# Mutating a minibinder against a Bacteroidota DUF1573 protein

The target is a DUF1573 domain-containing protein from Bacteroidota, and the sequence used may be just one domain of it.

Target: MKKILFIALSLTVLFACDNKQKEGHKDENELAEELRPTADKFPVMKFDRSVVDFGKITEGDTVFHTFKFTNTGNIPLVLSAVNASCGCTTPEWTNEPVEPGKSGYIKVKFNSKYKEGKLQKTVTAYANTLPPDNTVSFKVEVLKKPVQ

Starting binder, 93 residues: SAEETYKEFLKLLKKLKTPEQYQTVAYIIMMNMKGVKTPAAKEVKKLLRKFAKAKTVEEKREVLIEIAKVLKEKAPDNLLFFRLMLAAYVKSQ

Predicted starting complex, target first:
């Protein structure tokens, strides 16, 4: 992932953003303002913890975690999909609208079979937020069983 | 597939009922394309200017369909991203 200290556009993660905008930033701002809806309301998905460290586990172990989030915005929050990195599944997530001030969850399952070493895995929830993608992750160190 | 994603995107667009809802979708697309300089993003922003000038719901919908066609052809991952966004938005309405 690229990170430019003075240019922190979250959009760059999805489009391999080119930070060279010689012209058009004024024109783009005017276009964005013309397109702005009157309500201009979006929910906000705020996770209690967006990164979890499972520590050390033995190859073959399965670990579970539930990421909890709160809608800190002012309209109902709806998830449309949850995608995980290879080796993770998301057996369940909140599929009802999450009212302002209320909480939802994303359950994840990681199977460490055929894995080893220090891993970081990501889970992305797609919602009616701005931006629509909301990412959490976990770290784990998978230890191989001794061969004997 | 890109074609399947395109068809689902069109199906979701038909579920929008109000001018404000079409406006919100165009705004989300714009905010995700702001500062992006790929050829596809430049075409999408050009179409978003056409959206801003459109007078009717039907004209606005047609422009969003044109955007989806560009993304299907030139940036299918972006089309999938916006399909998932649109699905959440429609369900929240």
């Amino acid at each position: 992932m690229k990170k430019i200290l003075f240019i922190a556009l979250s959009l760059t993660v999805l489009f391999a953003c080119d930070n060279k905008q010689k012209e058009g930033h004024k024109d783009e701002n005017e276009l964005a303002e013309e397109l702005r809806p009157t309500a201009d309301k979006f929910p906000v998905m705020k996770f209690d913890r967006s990164v979890v460290d499972f520590g050390k586990i033995t190859e073959g172990d399965t670990v579970f975690h539930t990421f909890k989030f709160t809608n800190t915005g002012n309209i109902p929050l709806v998830l449309s999909a949850v995608n995980a990195s290879c080796g993770c599944t998301t057996p369940e997530w909140t599929n009802e609208p999450v009212e302002p001030g209320k909480s939802g969850y994303i359950k994840v399952k990681f199977n460490s079979k055929y894995k080893e070493g220090k891993l970081q895995k990501t889970v992305t929830a797609y919602a009616n937020t701005l931006p629509p993608d909301n990412t959490v992750s976990f770290k784990v160190e998978v230890l191989k069983k001794p061969v004997q | 597939s890109a074609e399947e994603t395109y068809k689902e995107f069109l199906k979701l667009l038909k579920k929008l009922k109000t001018p404000e809802q079409y406006q919100t979708v165009a705004y989300i697309i714009m905010m995700n394309m702001k500062g992006v300089k790929t050829p596809a993003a430049k075409e999408v922003k050009k179409l978003l200017r056409k959206f801003a000038k459109a007078k009717t719901v039907e004209e606005k919908r047609e422009v969003l369909i044109e955007i989806a066609k560009v993304l299907k052809e030139k940036a299918p991952d972006n089309l999938l991203f916006f399909r998932l966004m649109l699905a959440a938005y429609v369900k929240s309405q």

The site has two main parts. The target's helix and loop from Glu28 to Phe42 face binder helices 2 and 3, while the target stretches around Val78 and Tyr126 face binder helix 5. All structures and binding effects here are computed, not measured.

Mutations are always in the binder, and each mutant is compared with the parent sequence, meaning the best design up to that point.

## p.Lys34Met

Binder Lys34 sits in a loop and hydrogen-bonds to target Asn29. With methionine there, predicted affinity is essentially unchanged, and the parent sequence stays. Met34 packs against target Glu28 and Asn29, and binder Ile28 picks up target Pro132, which may offset the lost bond.

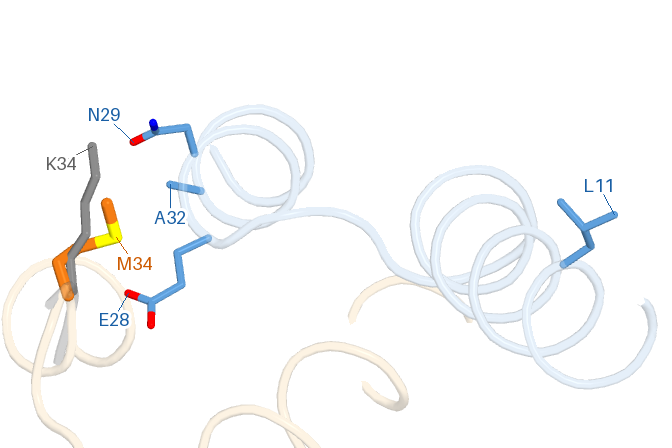
p.Lys34Met near target Glu28 and Asn29, with the old side chain gray, the new one orange and target residues blue. In every panel, a dashed line is a polar contact in that particular model; the discussion ignores those that don't recur across predictions.

## p.Leu84Met

Leu84, in helix 5, packs against target Ala81 and Tyr126, and its backbone hydrogen-bonds to target Ser80. The mutant is inferior by the score. Met84 loses these contacts and only grazes target Leu5. Leucine's branched shape probably fits here better than a flexible, unbranched chain.

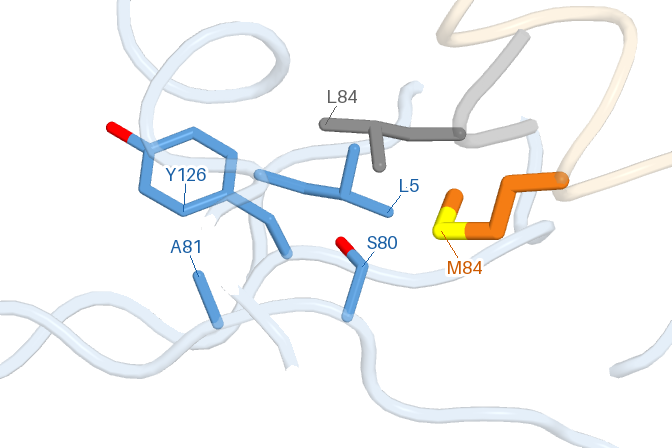
p.Leu84Met with target Leu5, Ser80, Ala81 and Tyr126.

## p.Tyr27Ala

Tyr27, in helix 2, lies against target Leu35, Arg36, Pro37 and Phe42 and hydrogen-bonds to Arg36. Predicted affinity falls with alanine. Of those partners Ala27 keeps only Pro37, and binder Glu20 loses its hold on target Pro37 and Thr38. A methyl group presumably cannot fill the space the ring leaves.

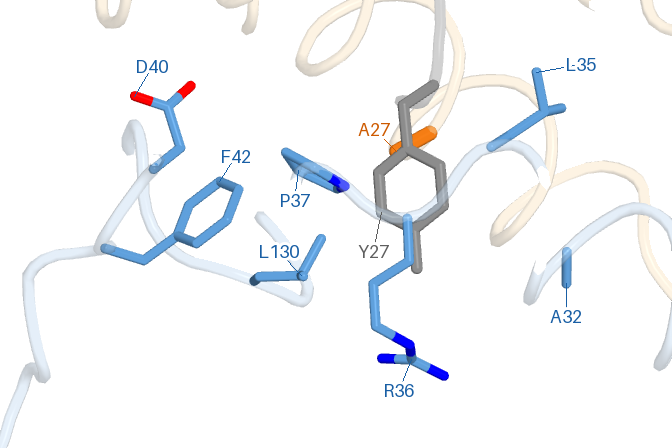
p.Tyr27Ala with target Leu35, Arg36, Pro37 and Phe42.

## p.Ala88Val

Ala88, in helix 5, rests on target Ala127 and Asn128. Valine is predicted to destabilize the complex. It meets target Pro76, Val78 and Pro97 instead, while binder Glu20 and Thr24 lose packing on target Pro37. The extra bulk may keep the helix from seating as before.

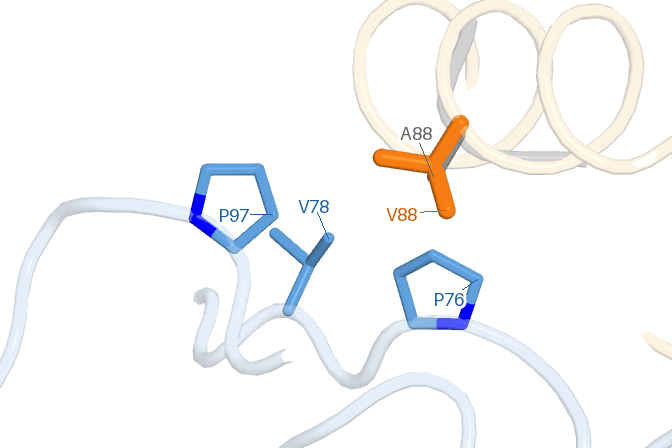
p.Ala88Val with target Pro76, Val78 and Pro97, the parent overlaid on the mutant's pose.

## p.Tyr27Arg/p.Lys34Phe

This mutant replaces both the ring lying on target Leu35, Arg36, Pro37 and Phe42 and the lysine bonded to target Asn29. The modelled interface deteriorates sharply. No reliable binding arrangement emerges, so there are no contacts to read. A positive charge beside target Arg36 is a plausible problem, but the two mutations cannot be separated.

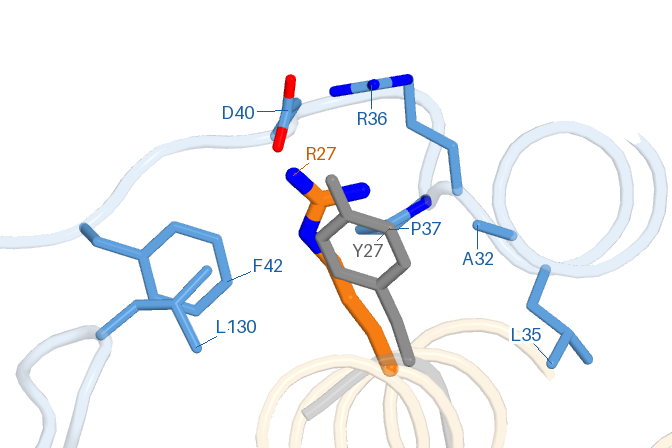
p.Tyr27Arg near target Leu35, Arg36, Pro37 and Phe42, the mutant overlaid on the parent's pose.

## p.Lys42Arg/p.Phe81Tyr

Binder Lys42, in helix 3, has no consistent partner on the target, while Phe81, in helix 5, packs against target Tyr126, Pro132 and Asp133. The modelled interface improves, and this mutant becomes the parent sequence. Tyr81 keeps the ring contacts and adds a hydrogen bond to Asp133, whereas Arg42 still has no lasting contact. The hydroxyl is the likelier explanation, though neither mutation is tested alone.

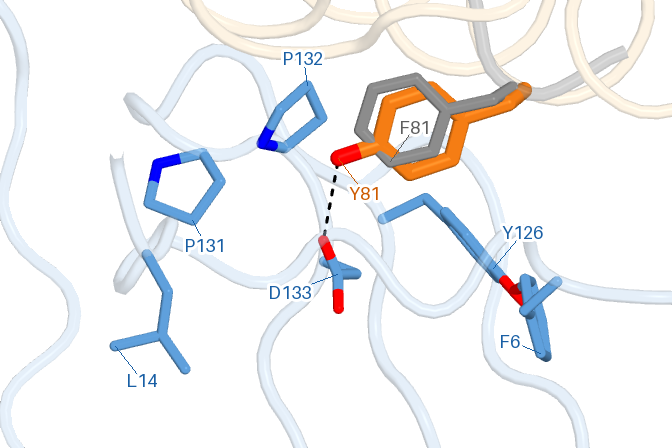
p.Phe81Tyr with target Tyr126, Pro132 and Asp133.

## p.Met30Val/p.Tyr81Phe

Met30, in helix 2, spans target Glu28, Leu31, Ala32 and Leu35, and Tyr81 carries the bond to target Asp133. Predicted affinity falls steeply when both change. The shorter Val30 no longer reaches Glu28, and Phe81 loses Asp133 altogether. Both parts of the site give up contacts, so either mutation could contribute.

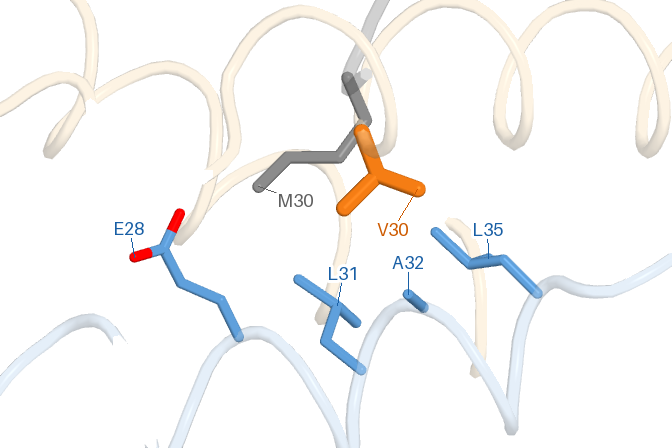
p.Met30Val with target Glu28, Leu31, Ala32 and Leu35.

## p.Ala88Leu

In the current parent sequence, Ala88 touches target Val78, Ala127 and Asn128. The leucine mutant is far inferior by the score. The binder shifts, Leu88 touches only target Pro76, and binder Tyr81 comes off target Tyr126. As with valine, lack of room is the likely cause.

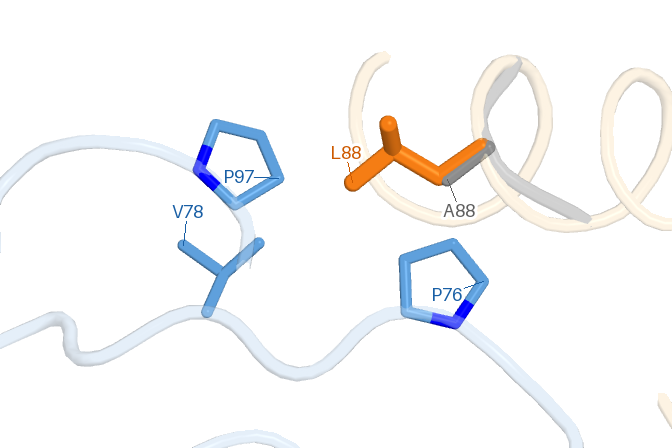
p.Ala88Leu with target Pro76, Val78 and Pro97, the parent overlaid on the mutant's pose.

## p.Lys91Arg

Lys91, in helix 5, packs on target Val78 and hydrogen-bonds to the backbone of target Asn95. Arginine is predicted to stabilize the complex and is carried forward. It keeps the Val78 contact and bonds to the backbone of target Leu79 instead. Its guanidinium group, with several hydrogen-bond donors, may suit the nearby carbonyls better.

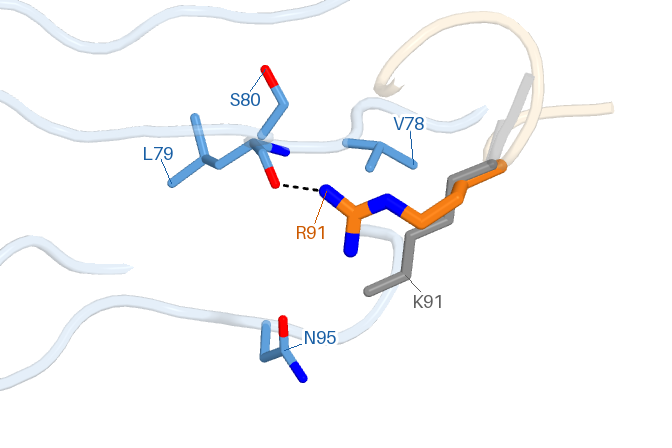
p.Lys91Arg with target Val78, Leu79 and Asn95.

## p.Lys34Met in the Arg42/Tyr81/Arg91 background

Binder Lys34 still hydrogen-bonds to target Asn29 when methionine is tried again. This time the modelled interface deteriorates badly. Met34 packs on target Glu28 and Asn29 as before, but binder Tyr27 and Ile28 lose target Phe42, and binder Glu20 loses packing on target Thr38. The local contacts do not explain the difference, and a mutation that is neutral in one background need not be in another.

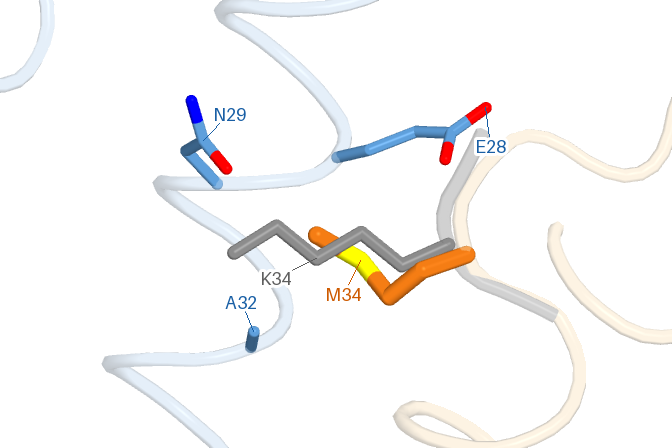
p.Lys34Met with target Glu28, Asn29 and Ala32.

## p.Arg91Glu

Arg91 lies on target Val78 and bonds to the target Leu79 backbone. Reversing its charge makes predicted affinity fall. Glu91 keeps the packing but not the bond, and binder Tyr89 loses target Asn128. Unlike lysine or arginine, a carboxylate cannot donate a hydrogen bond to a carbonyl, which probably matters here.

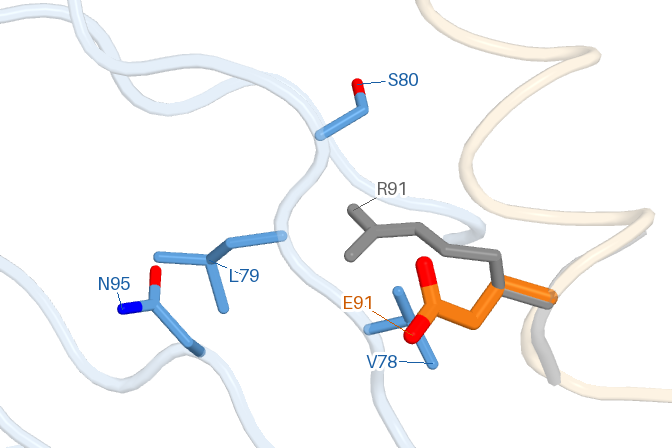
p.Arg91Glu with target Val78, Leu79 and Asn95.

## p.Glu20Pro/p.Lys34Leu

Glu20, in helix 2, packs on target Pro37 and Thr38 and bonds to the backbone of target Thr38 and Ala39. Binder Lys34 bonds to target Asn29. Together, the mutations are predicted to destabilize the complex severely. The binder's placement becomes uncertain. Neither new side chain can form those bonds, and proline may also disturb the helix, but their shares are unknown.

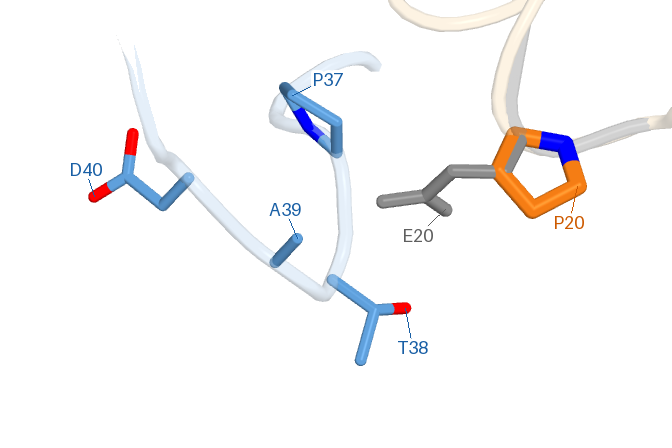
p.Glu20Pro near target Pro37, Thr38 and Ala39, the mutant overlaid on the parent's pose.

## p.Asn32Lys

Binder Asn32, in helix 2, only brushes target Pro131 and Pro132. The lysine mutant is superior by the score and becomes the parent sequence. Lys32 has no persistent partner on the target, so contacts do not explain the gain. Lysine's greater helix propensity is one possibility.

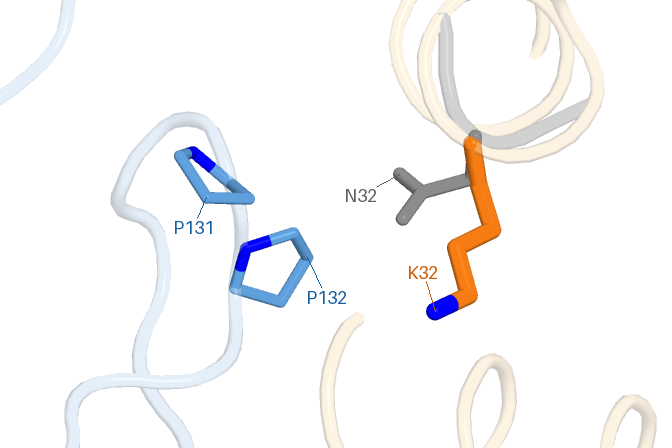
p.Asn32Lys near target Pro131 and Pro132.

## p.Glu20Asp/p.Ala52Val

Glu20 packs on target Pro37 and bonds to the target Thr38 and Ala39 backbone. Ala52, in helix 3, just skims target Leu31, Glu34 and Leu35. Predicted affinity holds about level, so the parent sequence is kept. The shorter Asp20 loses the Ala39 bond, while Val52 packs against Glu34 and Leu35. A loss and a gain may be cancelling.

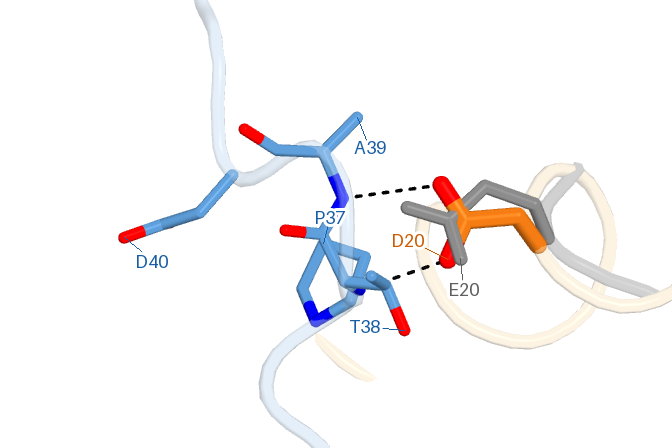
p.Glu20Asp with target Pro37, Thr38 and Ala39.

## p.Leu84Val

Leu84 still packs on target Ala81 and Tyr126, with its backbone bonded to target Ser80. With valine, predicted affinity falls a long way. Val84 keeps the bond and Tyr126 but packs on Ser80 in place of Ala81, a modest change for so large an effect. Taken with the methionine mutant, this suggests that leucine's particular shape matters.

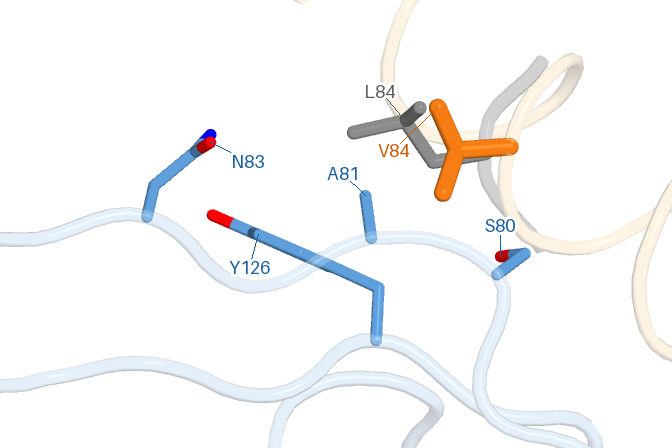
p.Leu84Val with target Ser80, Ala81 and Tyr126.

## p.Glu20Ser/p.Ala88Arg

Glu20 holds the target's Pro37 to Ala39 loop, and Ala88 sits against target Val78, Ala127 and Asn128. This mutant is greatly inferior by the score. Ser20 makes only a glancing contact with target Lys41, Arg88 trades all of alanine's partners for target Tyr126, and binder Tyr27 and Ile28 leave target Phe42. Either mutation could be unseating the binder.

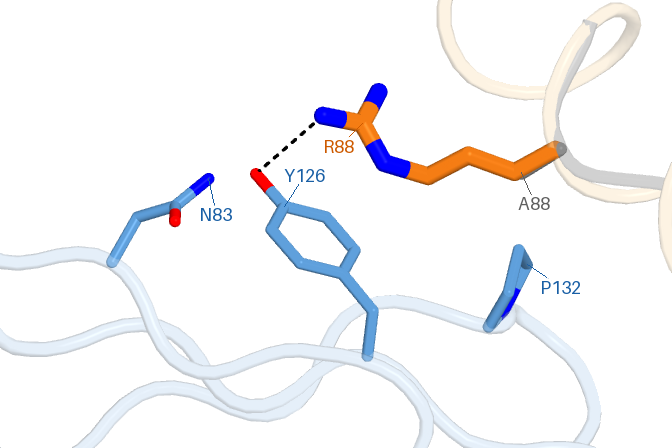
p.Ala88Arg with target Asn83, Tyr126 and Pro132, the parent overlaid on the mutant's pose.

## p.Ala88Arg

Here arginine alone replaces the alanine touching target Val78, Ala127 and Asn128. The modelled interface again deteriorates sharply. Arg88 packs on target Tyr126, and the distant binder Glu20 and Gln23 lose target Pro37. This mutation is therefore enough for a large predicted loss, leaving the effect of Ser20 unresolved. Valine, leucine and arginine all point to a space that suits only a small residue.

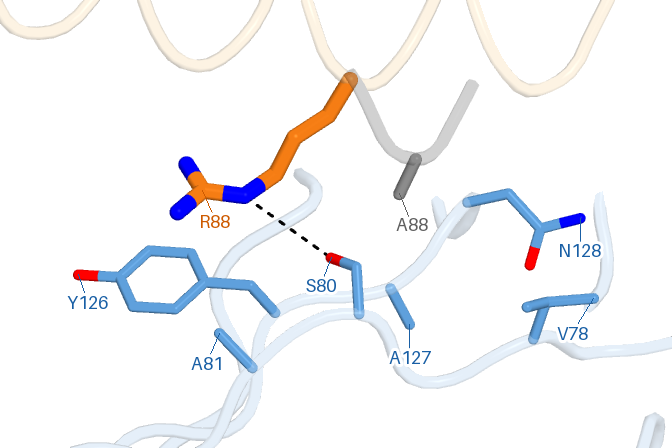
p.Ala88Arg with target Val78, Tyr126, Ala127 and Asn128.

## p.Gly35Arg

Binder Gly35, in a loop, hydrogen-bonds through its backbone to target Glu28. The arginine mutant is on a par with the parent sequence by the score and is not kept. Arg35 makes no regular contact with the target, which suggests the backbone bond contributes little.

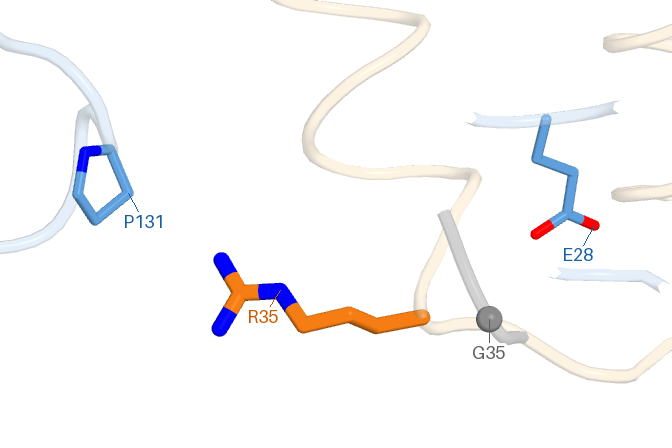
p.Gly35Arg near target Glu28 and Pro131.

## What the target wants from a binder

The best design is p.Asn32Lys/p.Lys42Arg/p.Phe81Tyr/p.Lys91Arg. It is far superior to the starting binder by the score, and its interface is modelled with confidence.

Final binder: SAEETYKEFLKLLKKLKTPEQYQTVAYIIMMKMKGVKTPAAREVKKLLRKFAKAKTVEEKREVLIEIAKVLKEKAPDNLLYFRLMLAAYVRSQ

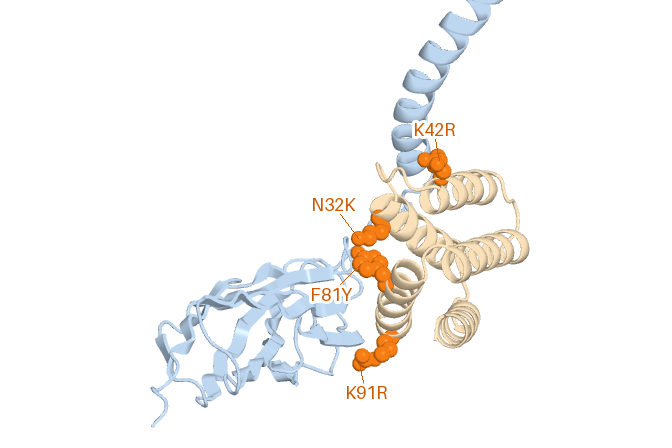
The final complex, with the target pale blue, the binder pale orange and the side chains that differ from the start as orange spheres.

On binder helix 2, the predictions favor a large aromatic residue at 27, where tyrosine covers target Leu35, Pro37, Phe42 and Leu130 and bonds to Arg36. The evidence for a long hydrophobic residue at 30, against the target helix, and an acidic one at 20, against the target loop backbone, is weaker because those mutations come in pairs. Binder Gln23, Ile28, Lys45, Leu48 and Phe51 also contact the target but are untested.

On binder helix 5, the predictions favor tyrosine at 81, probably for its bond to target Asp133, and leucine at 84 against target Ala81 and Tyr126. They prefer alanine at 88 to every larger residue tried. At 91 they favor arginine, which in the final model bonds to the backbones of both target Leu79 and Asn95. Lysine at binder position 32 is also favored, for reasons that remain unclear.

The changes predicted to be costly are added bulk at binder position 88, loss of the ring at 27, methionine or valine at 84, and a negative charge at 91. Hydrophobic replacements for binder Lys34 are also best avoided, since no mutant carrying one improves the modelled interface.